Editing a nanobody against YbeY

Target, the bacterial endoribonuclease YbeY: MPLLINDSNIKIKSINKTLLKKTLIKTMEYLNIENRHIDITFINDSQMKMLNRKYAKKNISTDVLSFSVEGYDKELLGNIFISLNYAKKNTFNNSNSLVKEVKILCIHGILHLLGYDHSNKKSEKVMFDLQEKLYEKFR

Starting nanobody, numbered sequentially along the chain: QVQLQESGGGLVEAGGSLRLSCLGSGLISSFFRLGWFRQAPGKEREFVASIIPLLDITNYADSVKGRFTISRDNAKNTVYLQMSSLKPEDTAVYYCAGVRVGRLAVWGQGTQVTVSS

Computed backbone of the complex, before any changes:
């Protein structure tokens, strides 16, 4: 399965998972990773804090974390963890729909798995320009 | 170096159950992700189930959802795959595998499961 959307931990009833998966598969095709597998898991704030405490060091994130894996499954690119609660808070703060916020976080996580970062102004511009292009192209 | 060793495979009739075990030589809680894979003759190895020990979050391939359960017992340093309602299509070599962040994955040697009709 090239893309797994795991909501067994936290259900995403207000989001059409089939449509989300379709959009993300098109995104992966554009990025030439359609044959790779990605596990996207929705978590609560406590679970996000546990991941940050154990793995993130100083690069703490409250909305999305990505973990690349190696040699576990030849096709597996990695895991993306998304805080649904943080995405909901963002809809209040910036007037985006929840589905838009979740799509943006998924794309952001995919780009991190591919090695993009935003550690300086140049890398930030490259990553966010691509993120915006992908969202608009496959929204 | 952490090693993983599977056990519990065997011959079982369709509709039956088996429990596979994966014993770690080092702490299984040190893995970011542990899971089960299987490979039938002439086929590619495929994902079956996984667990993220830190969060106790599990995931399953669609083909086994509702029939298989992954779990762990930290006291025994073991990950389990409980298989029920077995079908001939479940016949494969089953592998336990795990990955720690920033390190190459570790694989067991595999255990054969054969489901007869």

All structures and outcomes here are computed predictions, not laboratory measurements.

1. Q: In the nanobody's CDR3, Gly98 grazes target Tyr72, while Ala105 lies against target Gly71 and Tyr72 and shares a backbone hydrogen bond with Glu70. What follows from Gly98 to Tyr with Ala105 to Gly? A: The mutant is far inferior by the score, so the starting design remains the incumbent, the best so far. No reliable pose emerges. Added bulk or a looser backbone could disturb CDR3, but the edits cannot be separated.

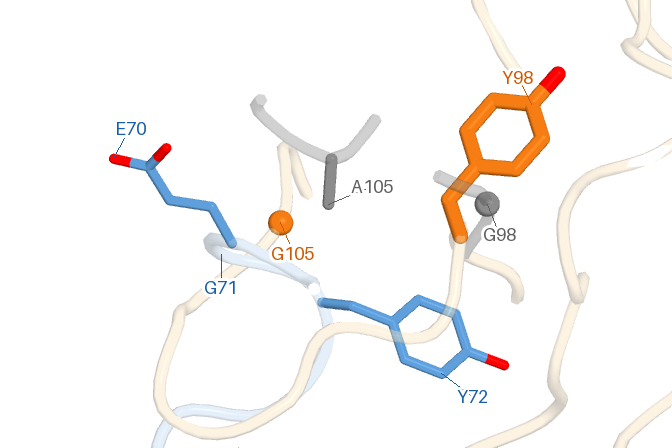
Gly98 to Tyr and Ala105 to Gly, laid onto the earlier pose by target Glu70, Gly71 and Tyr72, with old side chains gray, new ones orange and target residues blue. Here and below, any dashes link polar atoms that lie close in one sampled model; the description keeps to bonds found in a majority of the models.

2. Q: Ile57 in CDR2 rests on target Asn9 and Thr41. How does Ile57 to Tyr fare? A: Computed binding goes down sharply, and the incumbent stays. The mutant cannot be placed confidently on the target. Perhaps this spot fits a compact, branched side chain better than a long ring.

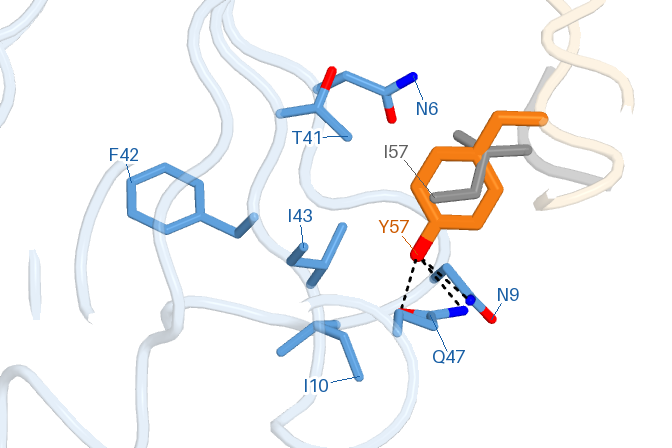
Ile57 to Tyr near target Asn6, Asn9, Thr41 and Ile43.

3. Q: In CDR3, Val101 touches target Tyr55 and Phe67, and Leu104 touches target Glu70. What comes of Val101 to Arg with Leu104 to Ala? A: This mutant is inferior by the score and is dropped. Arg101 keeps both aromatic neighbors and hydrogen-bonds to the Tyr55 backbone, while Ala104 has no lasting contact. Lost packing on Glu70, or the cost of a charge beside aromatic rings, may outweigh the new bond.

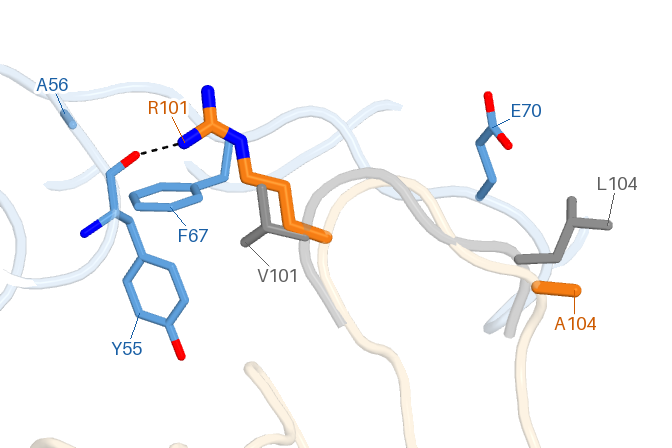
Val101 to Arg and Leu104 to Ala, with target Tyr55, Phe67 and Glu70.

4. Q: Leu54 in CDR2 lies on the target helix bearing Met50, Leu51 and Lys54. What does Leu54 to Tyr do? A: Computed binding holds about level, leaving the incumbent in place. Tyr54 keeps Met50 and Lys54 but loses Leu51, while nanobody Arg33 and Phe37 pick up target His37. Gains and losses may cancel.

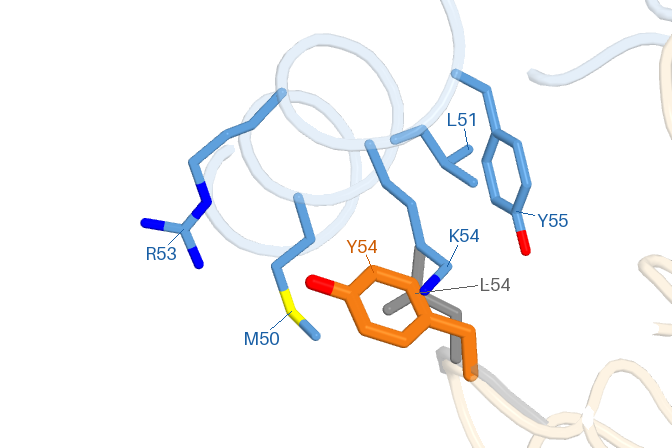
Leu54 to Tyr beside target Met50, Leu51, Lys54 and Tyr55.

5. Q: Arg33 in CDR1 forms a salt bridge with target Asp39, hydrogen-bonds to Asn79 and presses on Tyr72 and Asn79. What happens with Arg33 to Ile? A: Computed binding goes up, and this mutant becomes the incumbent. Ile33 retains only the Tyr72 contact. Burying a charge means stripping away its water, and the arginine's polar bonds may not have repaid that cost.

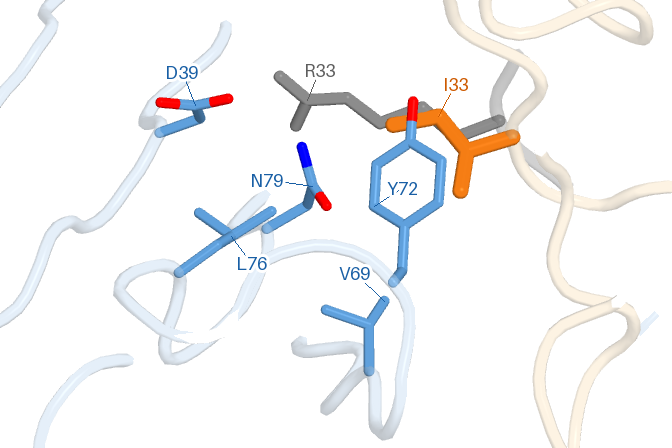
Arg33 to Ile among target Asp39, Tyr72, Leu76 and Asn79.

6. Q: Phe31 in CDR1 only brushes target Tyr55. What is the effect of one added hydroxyl, Phe31 to Tyr? A: The mutant is far superior by the score and takes over as incumbent. Tyr31 makes no stable target contact, but the pose shifts. Framework Phe37 gains target His37 and Leu76, and framework Arg45 gains target Glu75. Nanobody Ser29 loses a backbone hydrogen bond to target Lys54, while Phe32 and Ile33 leave target Val69 and Tyr72, respectively. The benefit may come from the new seating, though the contacts do not show why a hydroxyl causes it.

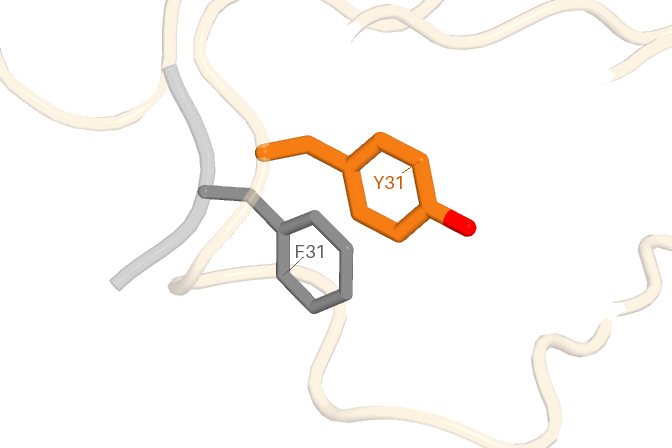
Phe31 to Tyr, with no target residue near enough to draw.

7. Q: Ile57 still meets target Asn9 and Thr41, while Ala105 now just skims target Val69, Asp73 and Leu76. How does Ile57 to Ser with Ala105 to Met compare? A: Computed binding goes down steeply, and neither edit is kept. Ser57 hardly reaches target Asn6 and Thr41, and Met105 settles on Val69. Framework Phe37 loses target His37 and Leu76, and Arg45 loses a salt bridge to target Glu75. Serine may be too small, or methionine may push the framework away.

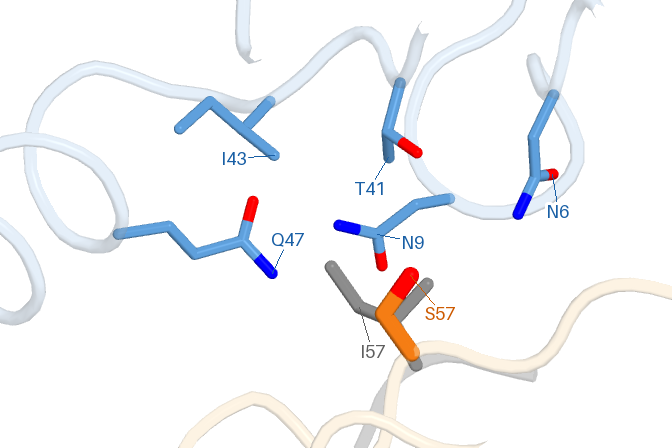
Ile57 to Ser near target Asn6, Asn9 and Thr41.

8. Q: In the incumbent, Ile33 grazes target Asn79, and Leu104 lightly touches target Glu70 and Gly71. What results from Ile33 to Trp with Leu104 to Tyr? A: Superior by the score, this mutant is the new incumbent. Trp33 hydrogen-bonds to target Asp39 and lies against Leu76, while Tyr104 rests on Glu70. Nanobody Ser50 also bonds to Asp39, and Leu54 and Asn59 gain target Tyr55 and Leu4, respectively, though the Arg45 salt bridge goes. Tryptophan plausibly fills space and donates a hydrogen bond without burying a charge, but neither edit can claim sole credit.

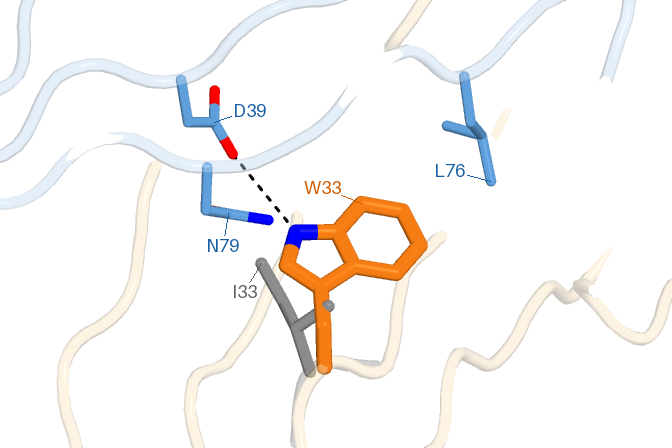
Ile33 to Trp with target Asp39, Leu76 and Asn79.

9. Q: Phe32 in CDR1 sits among target Tyr55, Phe67, Asn79 and Phe81. What does Phe32 to Leu change? A: Computed binding scarcely moves, and the incumbent stands. Leu32 reaches the same residues, with some contacts traded elsewhere. This largely aromatic patch seems to need hydrophobic bulk rather than an aromatic partner specifically.

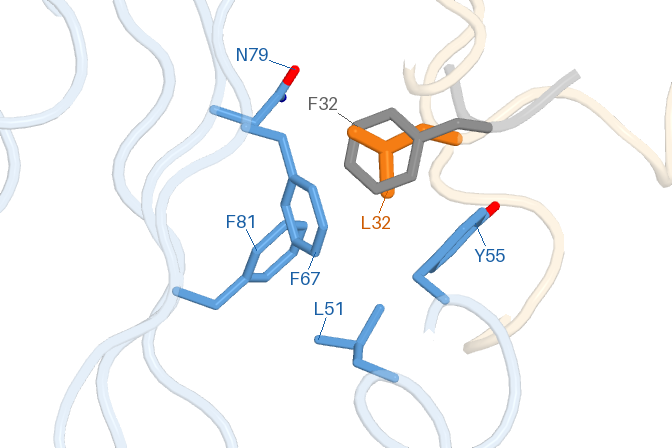
Phe32 to Leu among target Tyr55, Phe67, Asn79 and Phe81.

10. Q: In CDR3, Arg103 shares a backbone hydrogen bond with target Glu70, and Tyr104 leans on that glutamate. What about Arg103 to Glu with Tyr104 to Arg? A: The score is much the same, so the edits are not adopted. Both contacts persist, and Arg104 shows no salt bridge. Backbone pairing and simple packing probably matter more here than where the charges sit.

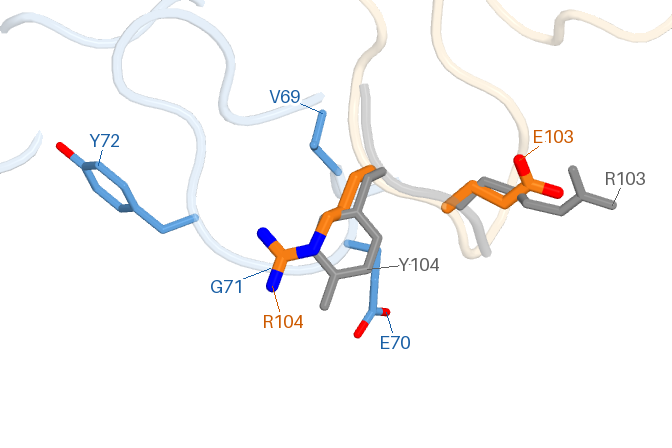
Arg103 to Glu and Tyr104 to Arg along target Val69, Glu70, Gly71 and Tyr72.

11. Q: With Phe32 contacting target Tyr55, Phe67, Asn79 and Phe81, how does Phe32 to Pro perform? A: Computed binding goes down, so phenylalanine stays. Pro32 keeps Tyr55 and Phe67 but misses Asn79 and Phe81. Nanobody Trp33 gains contacts, but Asn59 loses target Leu4 and its hydrogen bond to Asp39. Unlike leucine, proline is probably too short to fill the patch, and it may also constrain the loop.

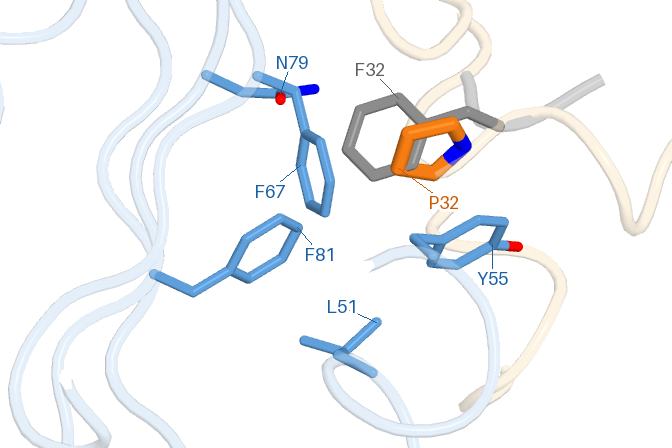
Phe32 to Pro, with target Tyr55, Phe67, Asn79 and Phe81.

12. Q: Arg103 holds target Glu70 through its backbone. Where does Arg103 to His leave the design? A: It is about even with the incumbent, which is retained. His103 makes the same hydrogen bond, as expected for a contact that does not use the side chain.

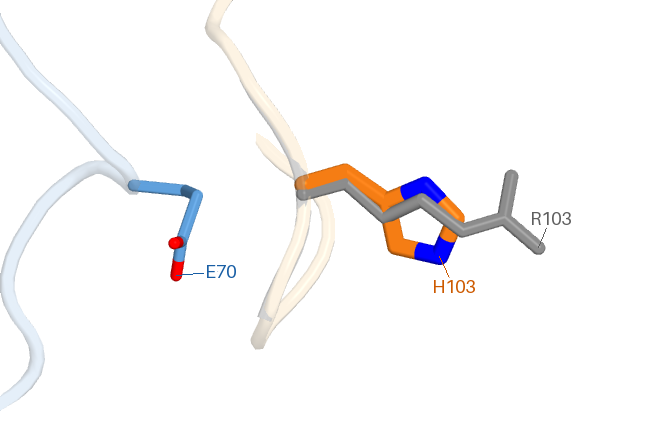
Arg103 to His beside target Glu70.

13. Q: Tyr31 has only a glancing contact with target Tyr55. What does Tyr31 to Trp bring? A: Computed binding is essentially unchanged, and tyrosine is kept. Trp31 is just as peripheral, while nanobody Leu54 and Asn59 lose target Tyr55 and Leu4. Both tyrosine and tryptophan carry a polar group that phenylalanine lacks, which might matter, but no target contact explains it.

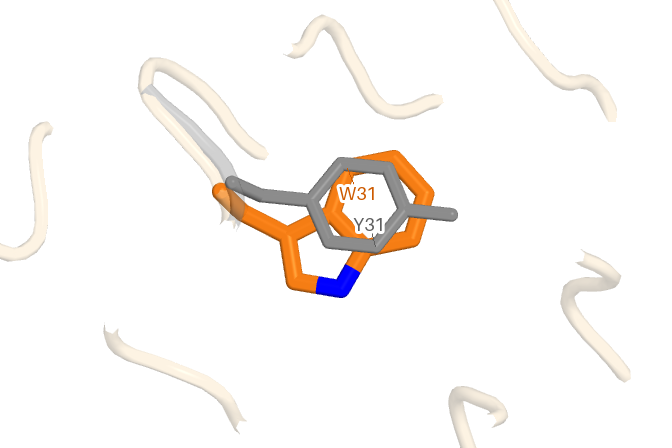
Tyr31 to Trp, with no target residue close enough to show.

14. Q: Val99 in CDR3 touches target Val69. How does the slightly larger side chain of Val99 to Ile fare? A: The mutant roughly ties the incumbent and is set aside. Ile99 adds target Leu76, while nanobody Asn59 loses target Leu4. There appears to be room for another carbon, with no net reward.

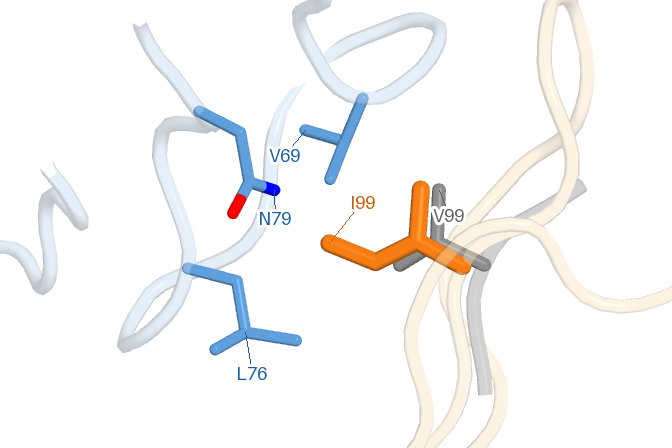
Val99 to Ile near target Val69, Leu76 and Asn79.

15. Q: Arg103 pairs with target Glu70 backbone to backbone. What follows from Arg103 to Asn? A: Computed binding stays about where it was, and so does the incumbent. The hydrogen bond survives, as it does with glutamate and histidine, suggesting that this side chain contributes little.

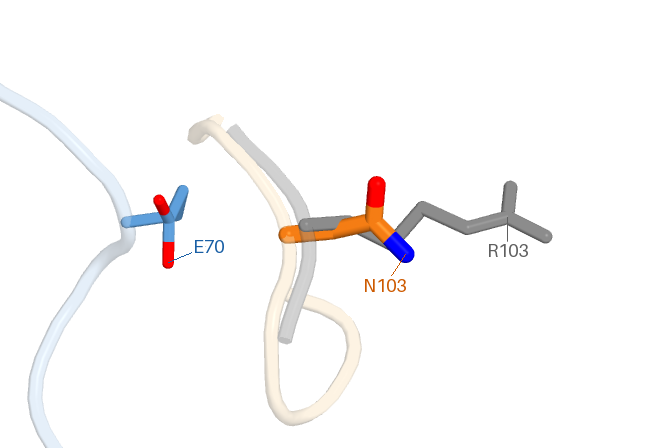
Arg103 to Asn next to target Glu70.

16. Q: Phe32 contacts target Tyr55, Phe67, Asn79 and Phe81, and Tyr104 contacts target Glu70. What comes of Phe32 to Leu with Tyr104 to Pro? A: The score shows little difference, and the incumbent remains. Both new residues keep their predecessors' partners. Nanobody Trp33 trades target Leu76 for His37 and Asn79, and Ser50 loses its bond to target Asp39. Position 104 apparently accepts quite different shapes that still reach Glu70.

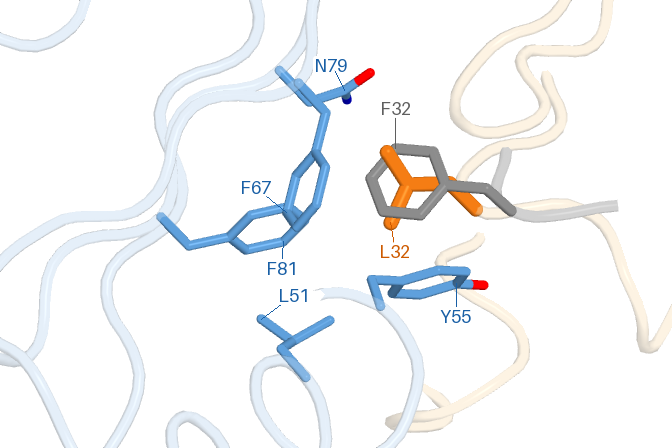
Phe32 to Leu amid target Tyr55, Phe67, Asn79 and Phe81.

The best design overall is mutant 8, which carries Phe31 to Tyr, Arg33 to Trp and Leu104 to Tyr. It is far superior to the start by the score, and its interface is predicted with confidence.

Its sequence: QVQLQESGGGLVEAGGSLRLSCLGSGLISSYFWLGWFRQAPGKEREFVASIIPLLDITNYADSVKGRFTISRDNAKNTVYLQMSSLKPEDTAVYYCAGVRVGRYAVWGQGTQVTVSS

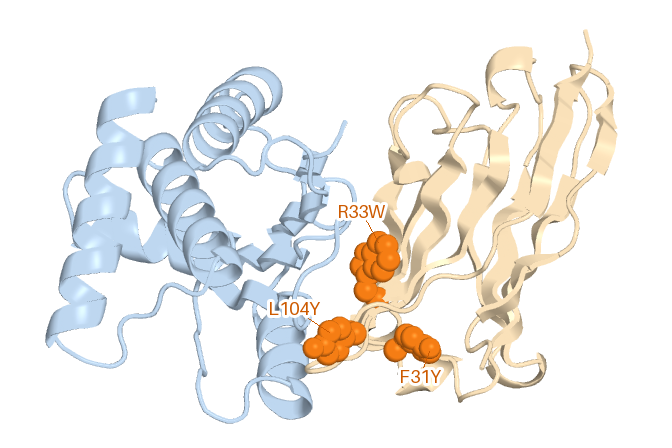
The final complex, with the target pale blue, the nanobody pale orange and side chains that differ from the start as orange spheres.

What does YbeY want from a binder? The predictions favor a sizable hydrophobic side chain, Phe or Leu, at nanobody position 32, against target Tyr55, Phe67, Asn79 and Phe81. At 33 they favor an uncharged residue, with Trp in the best design joining nanobody Ser50 and Asn59 in hydrogen bonds to target Asp39. Tyr or Trp is preferred at 31, despite little direct contact.

In CDR2, Leu54 and Leu55 cover the target helix around Met50 and Leu51, and Ile57 is best left on target Asn9 and Thr41. Framework Phe37, Arg45, Phe47 and Trp107 extend the interface over target Leu4, His37, Glu75 and Leu76. In CDR3, Val or Ile suits 99, while 103 and 104 tolerate varied side chains that preserve the backbone bond and packing with target Glu70.

The predictions disfavor Pro32, Arg33 and Tyr57. They also count against Tyr98 with Gly105, Arg101 with Ala104, and Ser57 with Met105, each judged only as a pair.